The binder covers a largely hydrophobic surface of a bacterial DUF1826 domain-containing protein, where β-strands present aromatic and leucine side chains. In the starting design, a helix of the 65-residue minibinder lies across this surface, and its second strand pairs with the target's C-terminal strand. All structures and binding effects described here are computed, not measured.

Target sequence: MPTDVTSFHVDSAPVEVDTWLCTYLGACSEGLANEDALLKVAITEIRAQLLMEYGGADDEGFAEFLHEHSYDSHYAPRPGAQPYAFGRFALWRIATRWPGSPVPPCVHRAPVNRPGEPRLLLIS

Starting binder sequence: RFVFSFGDGLQFEINEDEEEDSDDIDFKEIVREAMRHIAFVSDFGSDFIVRLDINDGRRIEFRFN

Predicted complex (target, then binder):
């Protein structure tokens, strides 16, 4: 299961820290509404494959394995979901997943690299 | 032409005389908006990175505090 930035994911932090993102040149990131985001490790076929990779029981050790590999931070769109584009020149404040946050974290992904197309972005 | 510098030797050269309306990117607007956003984010107290993703997959990052 890929865990790179082109897979829909949330960023995690130990405390309240949001990031800022703006794209000025090239392909933009996309977001996914939280109600459209399915946690990948909760999808039966994916969880079974990850359990085989772990080689043990579905216990606290497996939960730690999922967390250590960031598998528990990645999402699939539900059928029919429509990701939204961040847009060029739009400065976005990206909510992170942190303990006690009053807001859901932002599920997002970077575009895949496109040959011959550089990108210019601000990341905080 | 314009030459844009981001403090760590990153430069863009832009030749306005050769810009076309329909498919050209207005690099002057890019620099203006980027500088405005950098100022805003810096005033907010955040560290930030300016990142250029090159078409062969290499990535150049300039980190600001």
């Amino acid at each position: 299961m890929p865990t790179d930035v082109t897979s829909f994911h949330v960023d995690s932090a130990p405390v309240e820290v949001d990031t800022w993102l703006c794209t000025y040149l090239g392909a933009c990131s996309e977001g996914l509404a939280n109600e459209d985001a399915l946690l990948k490790v909760a999808i039966t076929e994916i969880r079974a494959q990850l359990l085989m990779e772990y080689g043990g029981a579905d216990d606290e050790g497996f939960a730690e394995f999922l967390h250590e590999h960031s598998y528990d931070s990645h999402y699939a769109p539900r059928p029919g979901a429509q990701p939204y584009a961040f847009g060029r020149f739009a400065l976005w404040r990206i909510a992170t997943r942190w303990p006690g946050s009053p807001v859901p974290p932002c599920v997002h992904r970077a575009p895949v690299n496109r040959p011959g197309e550089p990108r210019l972005l601000l990341i905080s | 032409r314009f030459v844009f510098s981001f403090g760590d030797g990153l430069q863009f050269e832009i030749n306005e005389d050769e810009e076309e309306d329909s498919d050209d990117i207005d690099f002057k607007e890019i620099v203006r908006e980027a500088m405005r956003h950098i100022a805003f984010v810096s005033d907010f107290g955040s560290d930030f990175i300016v990142r250029l993703d090159i078409n062969d997959g290499r990535r150049i990052e300039f980190r600001f505090n």

Each candidate is built on and compared with the incumbent, the best design so far. Residues belong to the binder unless labelled as the target's.

## Candidate 1

The helix receives p.Ala34Met and p.Val41Leu. Ala34 rests on target Tyr24, and Val41 on target Trp20 and Leu91. The variant is predicted to bind more strongly than the starting design and becomes the incumbent.

Both positions keep their contacts, while Met34 adds target Leu120 and Leu41 adds target Leu122 and Ser124. Ile38 and Phe48 also reach target Leu122. The larger side chains probably fill hydrophobic space, though their contributions cannot be separated.

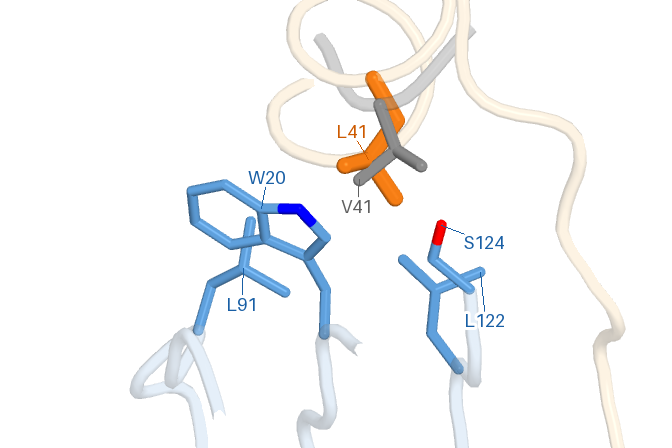
Substitution p.Val41Leu (old side chain gray, new orange) with target Trp20, Leu91, Leu122 and Ser124 (blue). These views use one predicted model apiece and draw its polar contacts as dashes; only those that persist from model to model count as bonds in the text.

## Candidate 2

The second strand receives p.Val50Ala and p.Arg51Lys. Val50 grazes target Leu120, Leu121 and Leu122. Arg51 pairs its backbone with target Leu121, contacts target Ile123 and lies near the like-charged target Arg119. With the incumbent as the baseline, the pair lowers predicted affinity. No reliable pose emerges, so contacts cannot explain the loss.

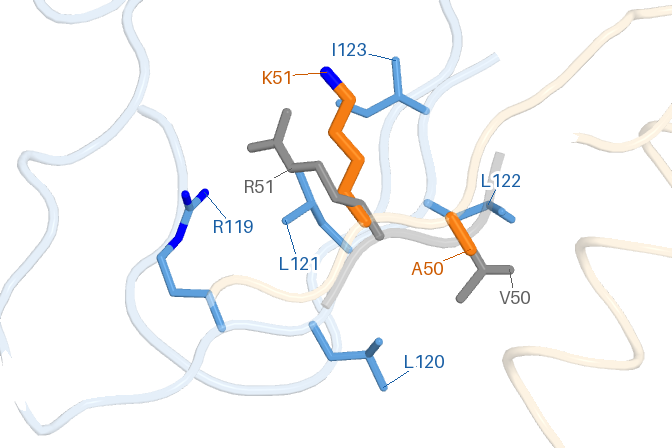
Substitutions p.Val50Ala and p.Arg51Lys with target Arg119 through Ile123.

## Candidate 3

Substitutions p.Val50Leu and p.Arg51Ser replace the same residues, which run alongside target Arg119 through Ile123. The model expects binding to fall. The binder's placement is again uncertain, and neither substitution can be singled out.

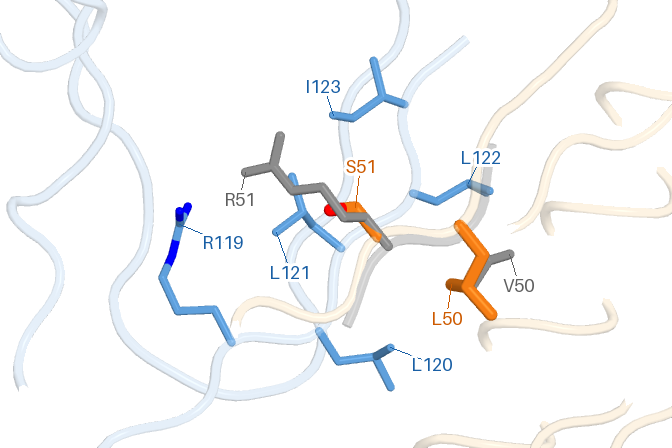
Substitutions p.Val50Leu and p.Arg51Ser with target Arg119 through Ile123.

## Candidate 4

Substitution p.Glu29Arg reverses the charge of a helix residue lying against target Phe89. With it in place, the target is predicted to be engaged better than by the incumbent, and Arg29 is carried forward. The contact partner is unchanged, so the gain may reflect electrostatics or arginine's suitability beside an aromatic ring.

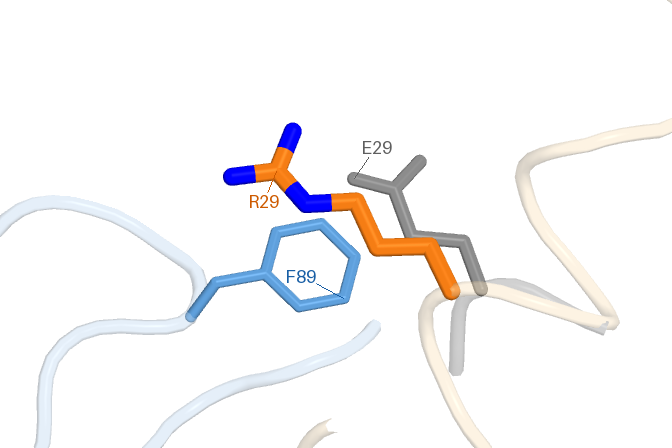
Substitution p.Glu29Arg with target Phe89.

## Candidate 5

Here p.Phe40Ala accompanies p.Asn55His. Helix residue Phe40 covers target Trp20 and Leu91, and loop residue Asn55 meets target Gly116. In the model, this form performs worse than the incumbent.

His55 retains its contact, but Ala40 makes no stable one, the binder shifts, and Phe44 leaves target Trp20. Lost aromatic packing is the likelier cause.

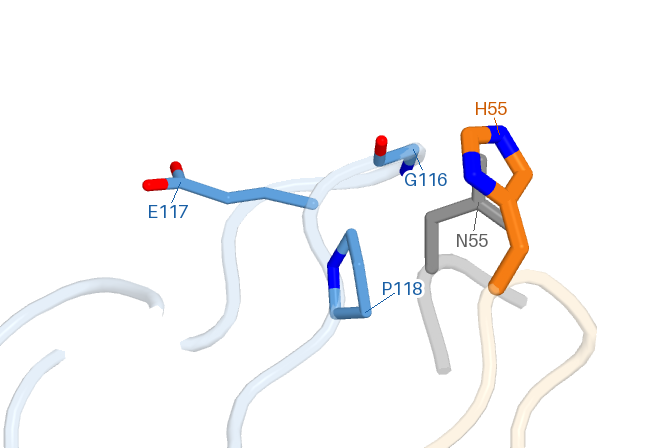
Substitution p.Asn55His with target Gly116, Glu117 and Pro118.

## Candidate 6

Substitutions p.Arg29Ala and p.Phe40Lys alter the helix where Arg29 meets target Phe89 and Phe40 meets target Trp20 and Leu91. The variant is expected to bind more weakly than the incumbent. In a shifted pose, Ala29 only brushes target Phe89, and Lys40 target Leu91. Either loss of packing could be responsible.

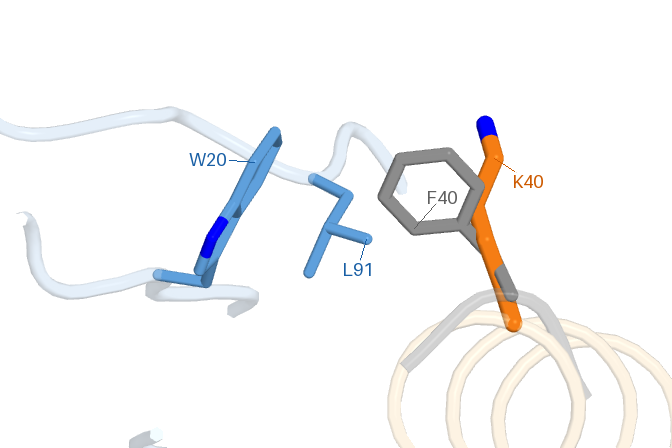
Substitution p.Phe40Lys with target Trp20 and Leu91.

## Candidate 7

Substitution p.Asp47Glu lengthens a loop residue whose backbone hydrogen-bonds to target Ser124. It keeps predicted affinity at the incumbent's baseline and is not retained. The bond persists, presumably because it does not depend on the side chain.

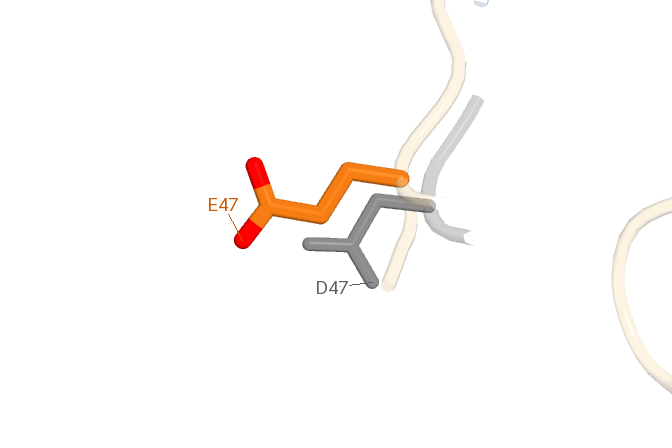
Substitution p.Asp47Glu, with no target residue near enough to draw.

## Candidate 8

This candidate combines p.Leu41Phe and p.Arg51Lys. Leu41 sits against target Trp20, Leu91 and Leu122, and Arg51 beside target Leu121 and Ile123. The model expects binding to fall.

Phe41 adds target Ser124, and Lys51 packs against target Leu121 instead of Ile123. The binder moves, bringing Glu33 onto target Tyr24 but taking Phe40 and Phe44 off target Trp20. The new ring may crowd its neighbours, although Lys51 could also contribute.

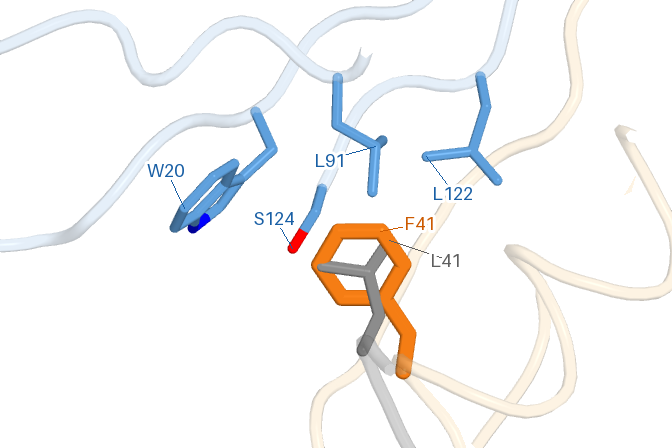
Substitution p.Leu41Phe with target Trp20, Leu91, Leu122 and Ser124.

## Candidate 9

Substitution p.Leu10Met changes a loop residue lacking persistent target contact. The target is predicted to be engaged about as well as by the incumbent, which stays. Met10 likewise finds no stable partner, probably explaining the neutral result.

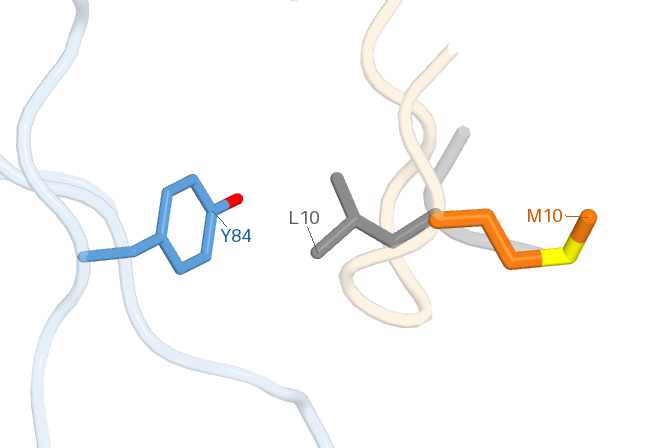
Substitution p.Leu10Met with target Tyr84.

## Candidate 10

Substitutions p.Arg29Phe and p.Arg51Val replace the arginines touching target Phe89 and Ile123, respectively. This form is computed to perform worse than the incumbent.

Phe29 keeps its partner, whereas Val51 keeps only backbone pairing. As the pose changes, Asp53 loses its salt bridge to target Arg119 and Asn55 leaves target Gly116, suggesting a loosened strand end.

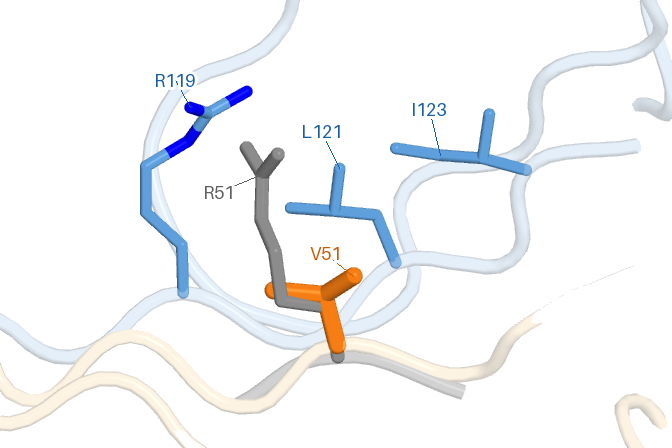
Substitution p.Arg51Val with target Arg119, Leu121 and Ile123.

## Candidate 11

The helix receives p.His37Tyr and p.Phe44Tyr. His37 contacts target Cys22, Tyr24 and Leu91, hydrogen-bonding to the tyrosine, while Phe44 touches target Trp20. The variant is predicted to bind more weakly than the incumbent.

Tyr37 leaves target Tyr24, touches target Ala90 and bonds to the backbone of target Phe89. Tyr44 adds a hydrogen bond to target Arg93, and Ile30 reaches target Leu25. These gains apparently fail to offset a displaced pose and the lost histidine interaction.

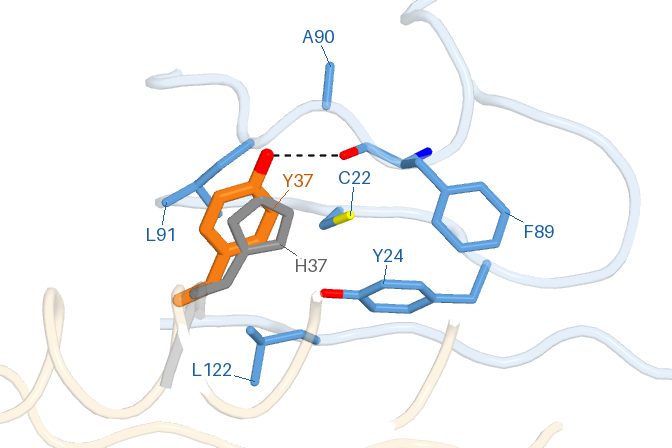
Substitution p.His37Tyr with target Cys22, Tyr24, Phe89, Ala90 and Leu91.

## Candidate 12

Here p.Phe6Val accompanies p.Arg51Gly. Loop residue Phe6 skims target Tyr84, Val103 and Pro104, and Arg51 adjoins target Leu121 and Ile123. Relative to the incumbent, the pair lowers modelled affinity.

Val6 has no lasting contact, and Gly51 retains only backbone pairing. The binder repositions: Asp47 loses target Ser124, Asn55 trades packing for a hydrogen bond at target Gly116, and Arg59 approaches target Leu121 and the like-charged Arg119. Glycine's flexibility may destabilize the strand.

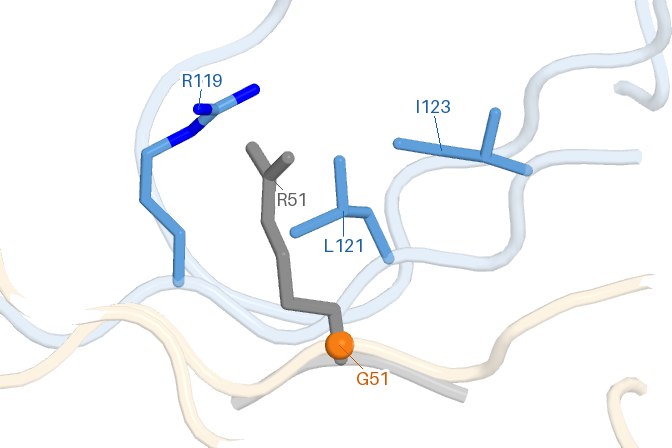
Substitution p.Arg51Gly with target Arg119, Leu121 and Ile123.

## Candidate 13

Substitutions p.Ile30Ala and p.Arg51Ala shorten Ile30, a helix residue against target Tyr24 and Phe89, and Arg51, against target Ile123. The model expects binding to fall sharply. Trimming helix and strand together may remove too much packing, but no dependable pose is available to confirm this.

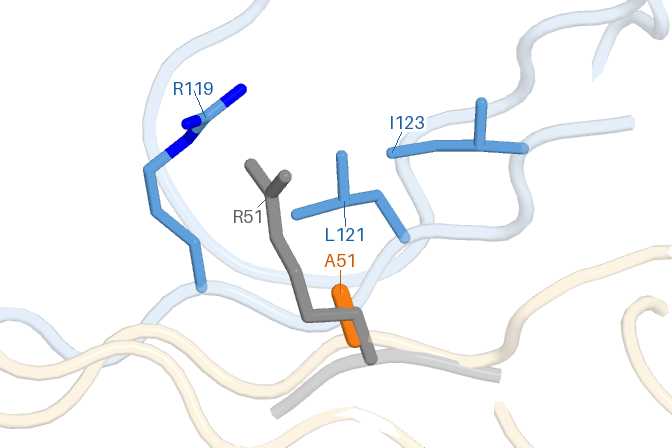
Substitution p.Arg51Ala with target Arg119, Leu121 and Ile123.

## Candidate 14

This candidate combines p.Ser46Ile and p.Val50Ile. Loop residue Ser46 lightly touches target Ser124, as Val50 does target Leu120 through Leu122. With both in place, the target is predicted to be engaged far better than by the incumbent, and both are carried forward.

Ile46 settles on target Trp20, Ile50 on target Leu122, and Ile49 on target Ile123. Meanwhile Met34, Phe44 and Asp47 lose their contacts with target Leu120, Trp20 and Ser124, respectively. The added hydrophobic packing plausibly outweighs these losses, though neither substitution is tested alone.

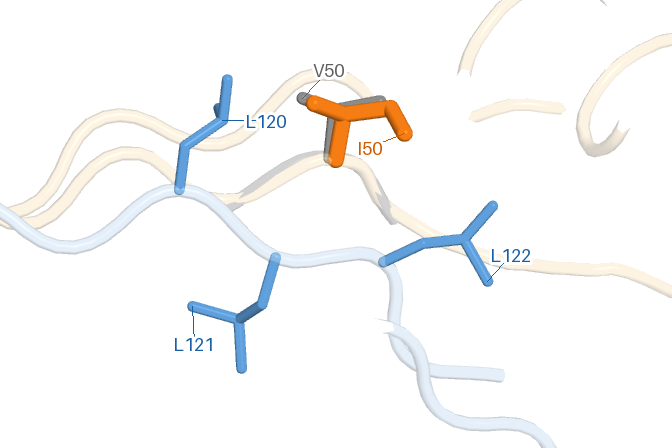
Substitution p.Val50Ile with target Leu120, Leu121 and Leu122.

## Candidate 15

Here p.Phe4Tyr accompanies p.Ile30Thr. Phe4, in the first strand, grazes target Leu91 and Arg93, while Ile30 contacts target Tyr24 and Phe89. In the model, this form performs on a par with the incumbent and is not retained.

Tyr4 packs against target Arg93 and Ala95, and Met34 regains target Leu120. However, Thr30 loses target Phe89 and Ile25 loses target Leu25, so the effects may cancel.

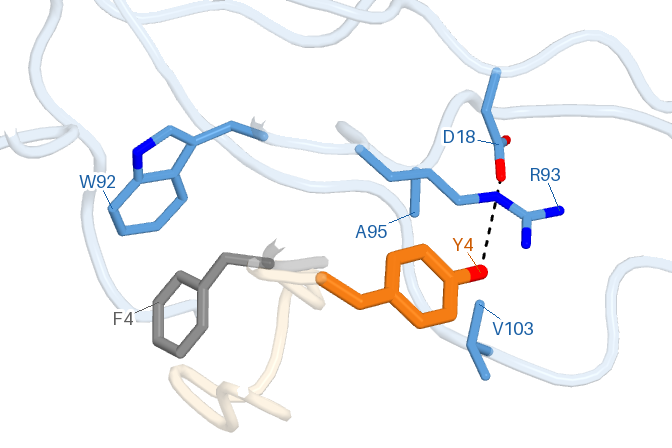
Substitution p.Phe4Tyr with target Asp18, Trp92, Arg93, Ala95 and Val103.

## Candidate 16

Substitutions p.Arg29Ala and p.Arg51Gln replace arginines that now rest on target Phe89 and Leu121, respectively. The variant is expected to bind more weakly than the incumbent.

Gln51 preserves packing and backbone pairing, but Ala29 has no stable contact and Arg59 nears target Arg119. Lost packing and charge repulsion are both possible causes.

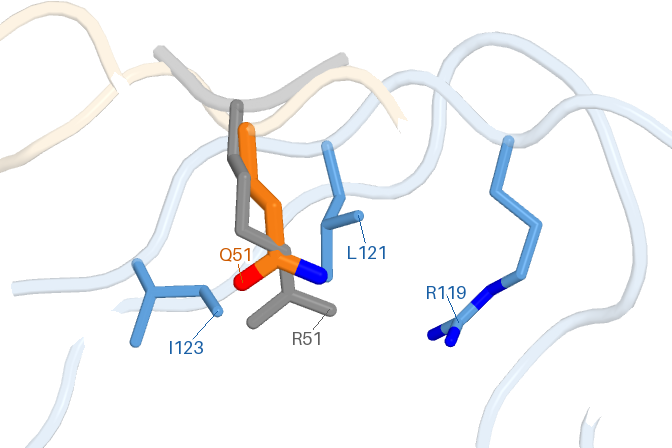
Substitution p.Arg51Gln with target Arg119, Leu121 and Ile123.

## Candidate 17

Substitutions p.Phe4Trp and p.Leu52Phe enlarge strand residues. Phe4 skims target Leu91 and Arg93, and Leu52 contacts target Leu120. The pair keeps predicted affinity at the incumbent's baseline and is not retained.

Trp4 only brushes target Leu91, Phe52 keeps its partner, and Val3 loses its backbone bond to target Leu91. The extra bulk seems to add no useful packing.

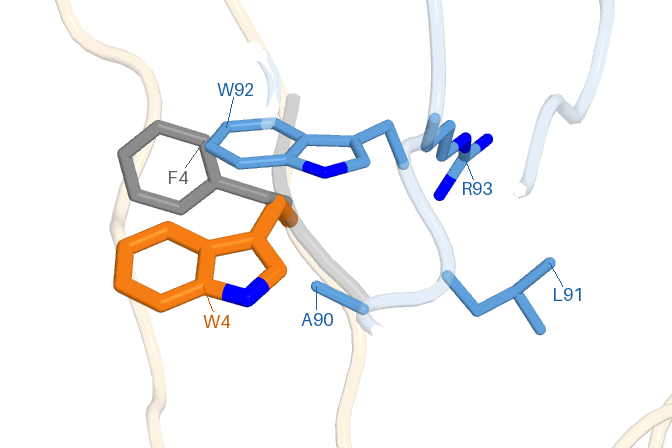
Substitution p.Phe4Trp with target Ala90 through Arg93.

## Final design and target preferences

The best design is candidate 14, carrying p.Glu29Arg, p.Ala34Met, p.Val41Leu, p.Ser46Ile and p.Val50Ile. It is predicted to bind far better than the starting design, with a confidently modelled interface.

Final binder sequence: RFVFSFGDGLQFEINEDEEEDSDDIDFKRIVREMMRHIAFLSDFGIDFIIRLDINDGRRIEFRFN

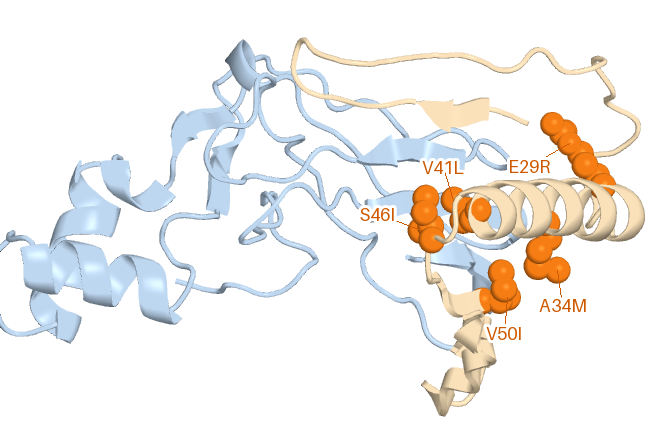
The final complex, with the target pale blue, the binder pale orange and side chains differing from the start as orange spheres.

The predictions favor hydrophobic coverage of target Trp20, Leu91 and Leu122, supplied by aromatic Phe40 and Phe48 and aliphatic Leu41, Ile46 and Ile50. Around target Tyr24 and Phe89, they favor hydrogen-bonding His37, nonpolar Ile30 and Met34, and arginine over glutamate at position 29. Backbone pairing joins Ile49, Arg51 and Asp53 to the target's C-terminal strand, and Val3 and Ser5 to target Leu91 and Arg93. Acidic Asp53 also complements target Arg119.

The predictions disfavor alanine or lysine at position 40, phenylalanine at 41, tyrosines at 37 and 44, and alanine or phenylalanine at 29. Every candidate replacing Arg51 also fares worse, despite that residue's proximity to target Arg119. All these cautions come from paired substitutions, so the individual effects remain inferences.